A nanobody against a nucleotidyltransferase domain-containing protein

The starting design was a nanobody that sat across two helical stretches of its target, a nucleotidyltransferase domain-containing protein from Phycisphaerales. Every structure, gain, loss and unchanged result here is a computed estimate, not a measurement.

Target: MGQRNNMLVINGVSFDLDAISSLCRRAGVVRAYLFGSILTDRFTPQSDVDILVETDADHRPGLLALGGLQMDLSELVGRTVHLSMLSGVPMEDRRRLLSGARVLDAA

Starting design: QVQLAESGGGLVQPGGSLRLSCSASGGDLRIYYMGWYRQAPGKQRELVASISMLSSGSTNYADSVKGRFTISRDNVEKRVYLEMNNLKPEDTAVYYCNAATSRADYWGQGTQVTVSS

Modelled complex:
Amino acid sequence: MGQRNNMLVINGVSFDLDAISSLCRRAGVVRAYLFGSILTDRFTPQSDVDILVETDADHRPGLLALGGLQMDLSELVGRTVHLSMLSGVPMEDRRRLLSGARVLDAA
Amino acid sequence: QVQLAESGGGLVQPGGSLRLSCSASGGDLRIYYMGWYRQAPGKQRELVASISMLSSGSTNYADSVKGRFTISRDNVEKRVYLEMNNLKPEDTAVYYCNAATSRADYWGQGTQVTVSS
């Protein structure tokens, strides 16, 4: 039985975009991005995968919900995921961070 | 492809308790969330509770049921339970089991819960 996959592969890491989108939505995340070394030639087999998440101003997941999402994304991706919230990034740094980020968007 | 079987609904007096059960079977083995939604007549279907079927087992509840309802899972059997305590007339609805997979959400046939004095 084949399962159709909307997969993104970067630096040898596979991202199931449909599954990621569903996990994020259920945790209150409206958009997720890859950033950091995963998008560069400095990424190694020992590197964590950095994921930035954006939440609705009216739906702020607590630390427990974000910890659960990080754990589930790590399982789904097959390596350690480090989650950061866009709201936790200083305003002056957001444009630079996002300009280098890759949206994890399920079509 | 995924089939969901619900049970445990019924008629109960206010303040009473019910336990709903749902099991998943069928072809898509990658279920990452299971949970319960409900729909009362004339209203939209709303989330009641959900639980991760991945490592975290993280739970989510509607504000209206927090402290009264508890979702739990048996990941080996691909089964979830909703323990419903201190039931109120506004909990009256058809309760639908849901399973989220990478391909689609799947739904049970629904089980009626009626809270009436």

Numbering is sequential along each chain, and residues are the binder's unless assigned to the target. In CDR1, Y32 and Y33 covered target A19, S22, L23 and R26, while framework Y37 hydrogen-bonded to that arginine. CDR2 lay against the other helix, around target D72 and E75. In CDR3, R103 touched target Q3. Each variant was compared with its parent, the best design up to that point.

1. S56K/A100R/S102K replaced a serine hydrogen-bonded to target D72 and two CDR3 residues that grazed target R26, D16 and D18. The calculation disfavored it. No reliable binding mode emerged; lysine may have been too long for the serine's site, and R100 may have repelled target R26.

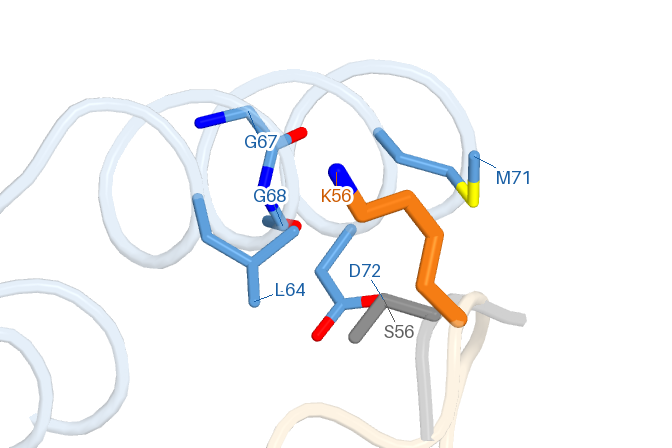
S56K overlaid on the parent's pose near target G68, M71 and D72, with the old side chain gray, the new one orange and target residues blue. Here and below, any dashes link polar atoms that lie close in one sampled model; only those that persist from model to model count as bonds in the text.

2. R30Y/L54H/S55Y changed R30, which brushed target L76; L54, against target L23, D72 and E75; and S55, hydrogen-bonded to the two acids. It was disfavored and could not be placed reliably. Rings may have crowded CDR2.

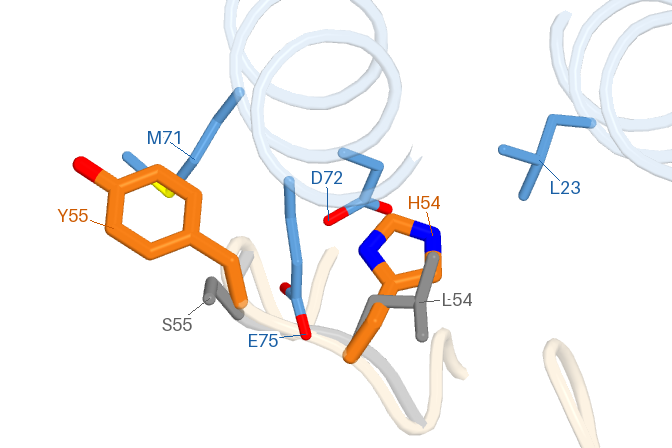
L54H/S55Y overlaid on the parent's pose near target L23, D72 and E75.

3. L54P/S56A altered the same leucine and the serine bonded to target D72. The result was unfavorable, with an uncertain pose. Alanine lacks the bonding hydroxyl, and proline may have distorted the loop.

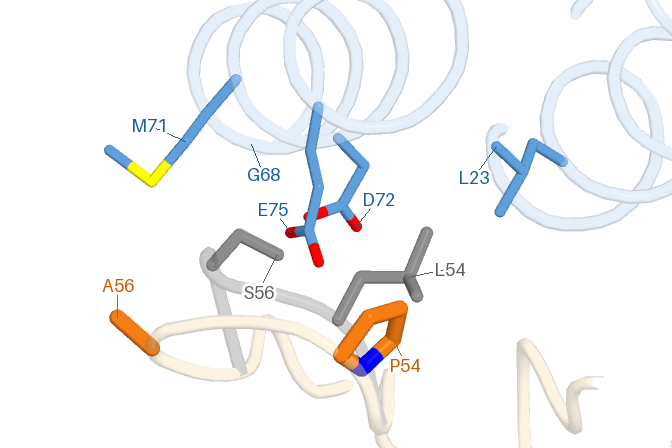
L54P/S56A overlaid on the parent's pose near target L23, D72 and E75.

4. Y32I/S102Y exchanged the tyrosine over target A19 and S22 and the serine near target D16. This pair was disfavored. Without a dependable pose, the contacts offered no explanation.

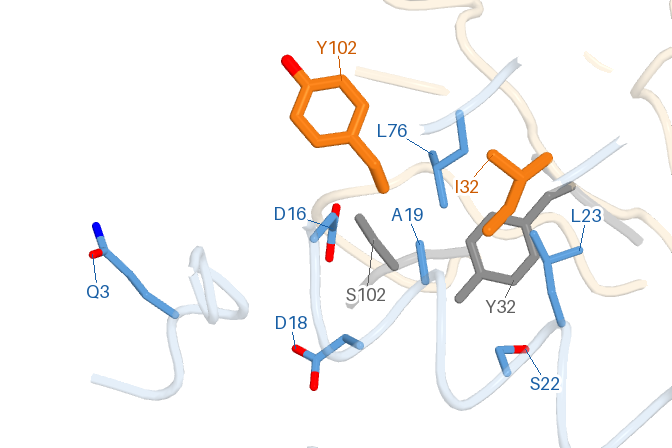
Y32I/S102Y with target D16, A19 and S22.

5. Y33I/S56W replaced the ring against target L23 and R26 and the serine beside target G68, M71 and D72. The calculation preferred the parent. Placement was uncertain, perhaps because tryptophan could not fit where serine had.

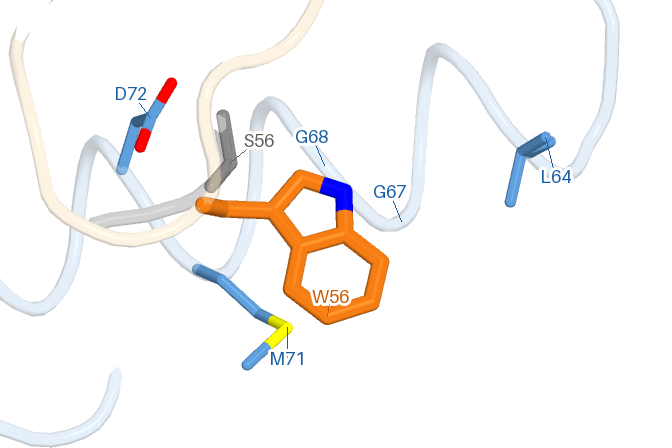
S56W with target G68, M71 and D72.

6. Y33L/A100E/T101D changed that same tyrosine, an alanine grazing target R26, and a threonine with no steady contact. It was strongly favored and became the parent. E100 formed salt bridges with target R4 and R26 and a hydrogen bond to target S22. L33 lay against target S22, L23 and R26, while D101 only skimmed target R4. Elsewhere, D105 paired with target R4, and Y32 left target S22. Charge complementarity probably helped, although no substitution was tested alone.

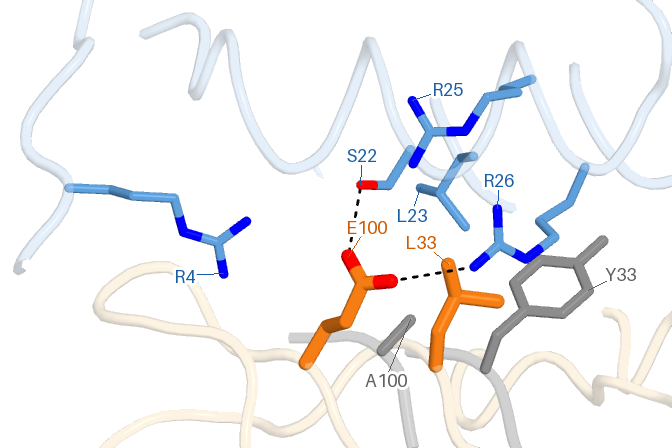
Y33L/A100E with target R4, S22, L23 and R26.

7. E100A/S102A/A104D altered the bridging glutamate, a serine now hydrogen-bonded to target D16, and an alanine whose backbone bonded to target R4. The calculation strongly disfavored it and found no dependable pose. An acid at 104 apparently could not replace the polar side chains removed.

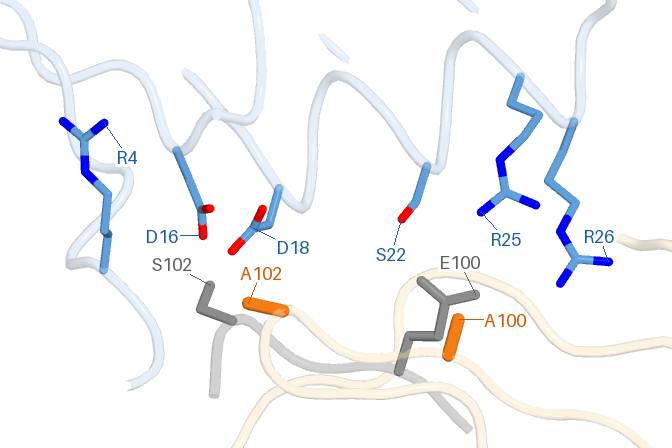
E100A/S102A with target R4, D16, S22 and R26.

8. S58L/R103L replaced a CDR2 serine that grazed target G68 and an arginine sharing a backbone hydrogen bond with target R4. The variant was favored and carried forward. L58 reached target A27 and A65, and S50 gained a hydrogen bond to target R26, while L103 only brushed target Q3 and R4. Covering the two alanines, removing a positive charge near target R4, or both may have helped.

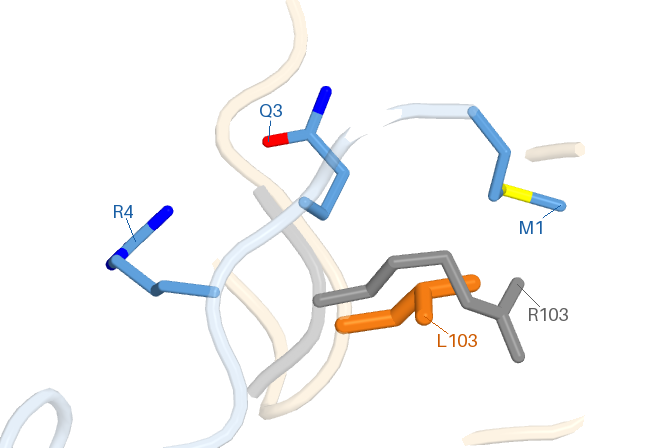
R103L with target M1, Q3 and R4.

9. L54I/S56T/L103H changed the leucine against target D72 and E75, the serine bonded to target D72, and the loosely touching L103. It was heavily disfavored, with no trustworthy placement. Threonine retains a hydroxyl, but branching near the backbone may have suited CDR2 poorly.

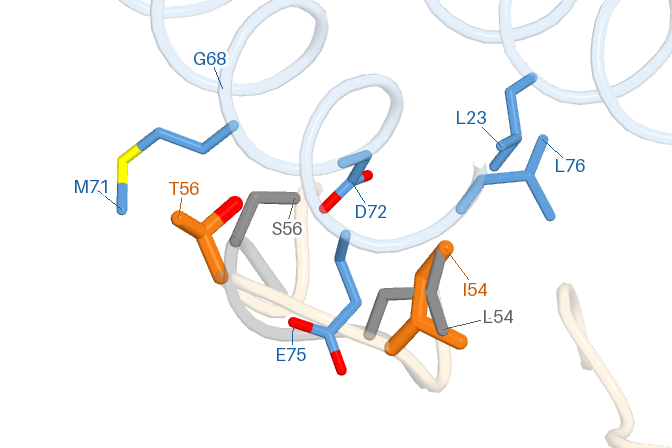
L54I/S56T with target G68, D72 and E75.

10. S102Y/A104N replaced the hydrogen-bond partner of target D16 and an alanine skimming target R4. The calculation went strongly against it. Y102 met target L76 instead, and N104 touched target Q3 and bonded through its backbone to target R4. Y32 and L47 gained contacts too, but R30 lost a salt bridge that the parent made with target E75. The new contacts seemingly did not repay the lost polar pairs.

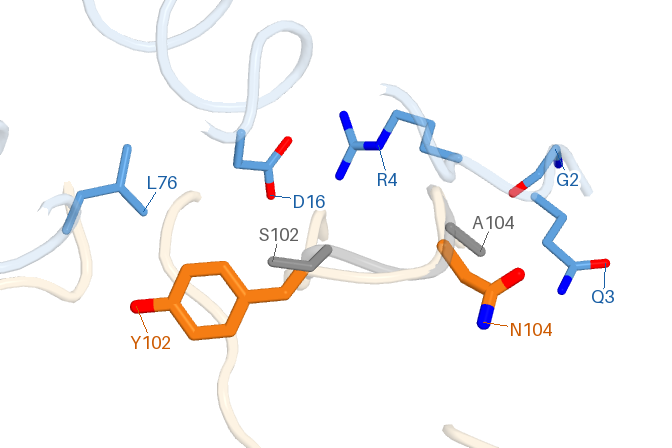
S102Y/A104N with target Q3, R4, D16 and L76.

11. R30L/S52P replaced the arginine paired with target E75 and a serine hydrogen-bonded to target D72. It was strongly disfavored. The pose was unresolved, plausibly because neither new side chain could bond to an acid.

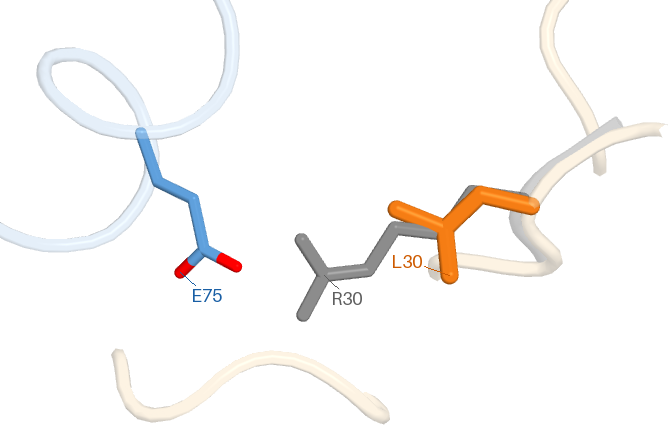
R30L overlaid on the parent's pose beside target E75.

12. L33Y/E100A/L103R restored three starting residues, replacing both L33 and E100 at target S22 and R26, and L103 near target R4. The parent was favored by a wide margin. Y33 hydrogen-bonded to target R26 and R103 regained its backbone bond, but A100 made no salt bridge, and S50 and S102 lost their hydrogen bonds. The network around target R26 appeared to depend on the replaced residues.

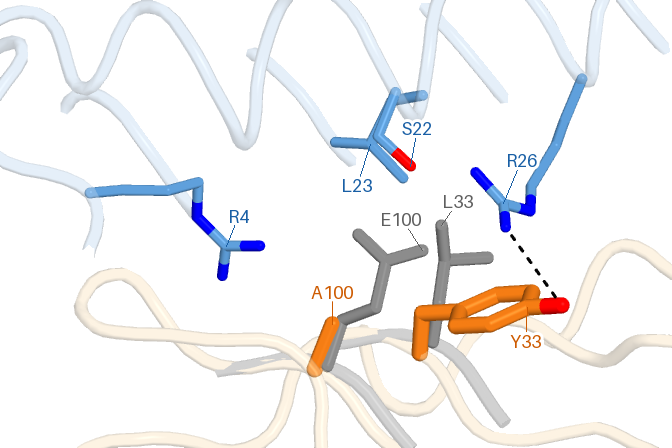
L33Y/E100A with target R4, S22, L23 and R26.

13. L54V/S55M changed two residues against target D72 and E75, the serine also touching target M71. The calculation sharply disfavored it and left the pose uncertain. Shortening the leucine and removing the hydroxyl may have loosened CDR2.

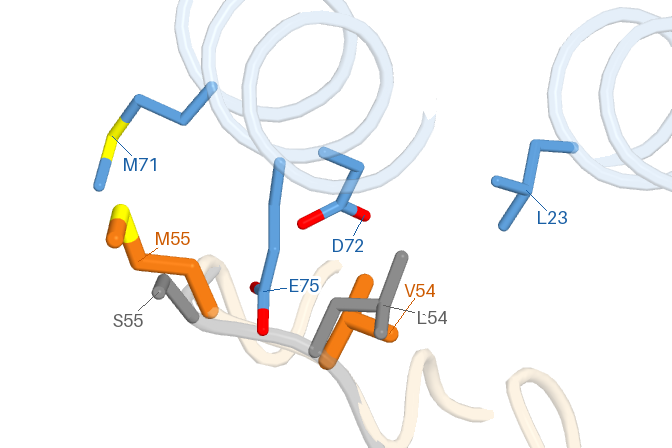
L54V/S55M with target M71, D72 and E75.

14. Y32R/S55I/A104Q replaced the ring over target A19 and L23, the serine bonded to target D72 and E75, and the alanine near target R4. It was strongly disfavored, with no reliable binding mode. Arginine was probably a poor match for that nonpolar patch.

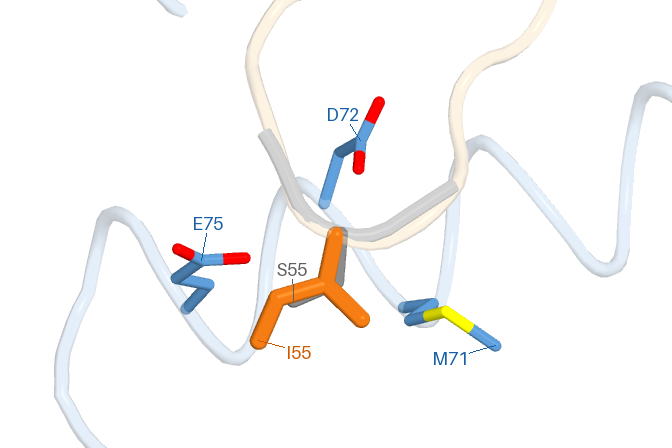
S55I overlaid on the parent's pose near target M71, D72 and E75.

15. L33A/E100A/A104G trimmed two residues engaging target S22 and R26 and one brushing target R4. The outcome was strongly unfavorable. A33 retained only target R26, A100 grazed it, and G104 had no steady contact. Y37 and S50 also lost their bonds to that arginine, suggesting that its neighbors had held it in place.

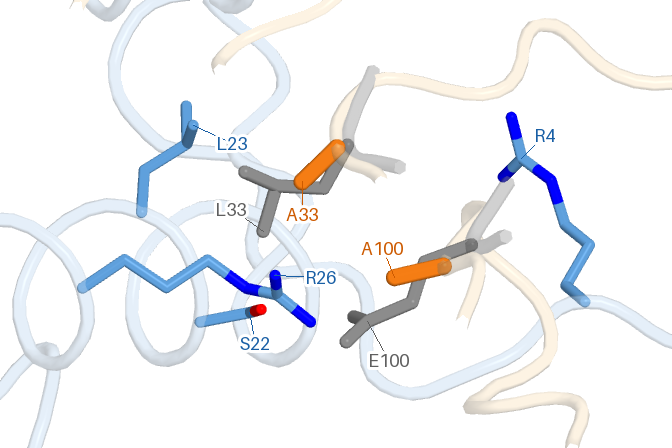
L33A/E100A with target S22, L23 and R26.

16. S55I/L58I changed the serine bonded to target D72 and E75 and the leucine over target A27 and A65. The calculation disfavored it. I55 kept the backbone bonds but lost the side-chain bond to target E75, while I58 only skimmed target L64, A65 and G68. Either loss could explain the decline.

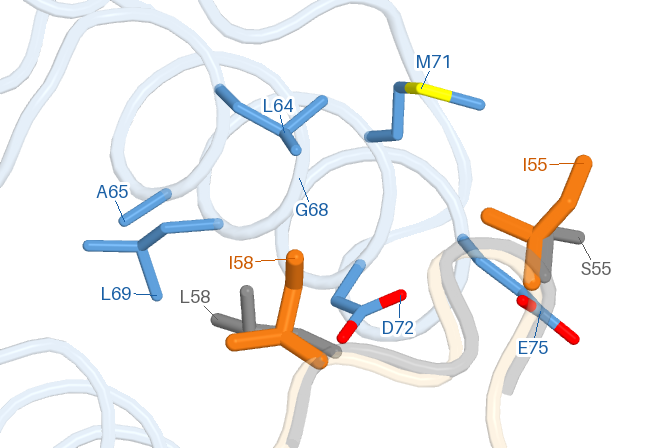
S55I/L58I with target A65, G68, D72 and E75.

17. L103V/A104V replaced two residues lightly touching the target's Q3 and R4 loop. It was strongly disfavored. Both valines made backbone bonds to target R4, yet R30 lost its salt bridge with target E75. The local contacts did not explain so large a drop.

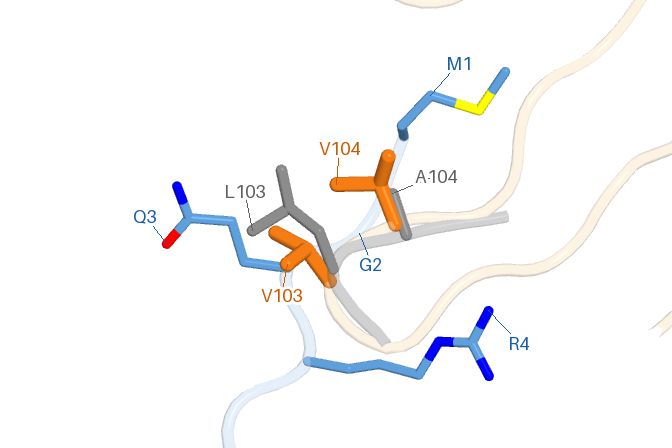
L103V/A104V with target Q3 and R4.

The best design was variant 8, carrying Y33L/S58L/A100E/T101D/R103L. The calculation strongly favored it over the start and modelled its interface with confidence.

Final design: QVQLAESGGGLVQPGGSLRLSCSASGGDLRIYLMGWYRQAPGKQRELVASISMLSSGLTNYADSVKGRFTISRDNVEKRVYLEMNNLKPEDTAVYYCNAEDSLADYWGQGTQVTVSS

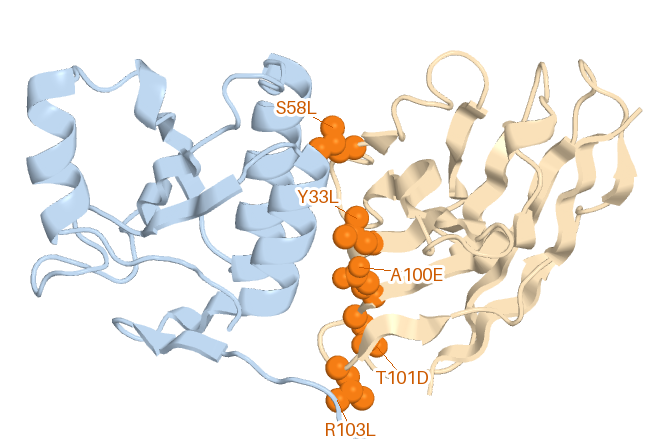
The final complex, with the target pale blue, the binder pale orange and side chains that differ from the start as orange spheres.

The predictions favored a binder that surrounded target R26 with an acid at 100, hydrogen-bonding partners at 37 and 50, and leucine at 33. On the acidic helix, they favored serines at 52, 55 and 56 for target D72 and E75, leucine at 54, and R30 paired with target E75. Y32 covered target A19 and L23, and L58 covered target A27 and A65. In CDR3, S102 served target D16, and D105 served target R4.

The predictions argued against removing the acid at 100, replacing the serines at 52, 55 and 56, or putting tyrosine at 102. Extra backbone bonds to target R4 did not rescue variants that lost polar pairs elsewhere. Because every variant combined substitutions, these preferences for single positions remain inferences.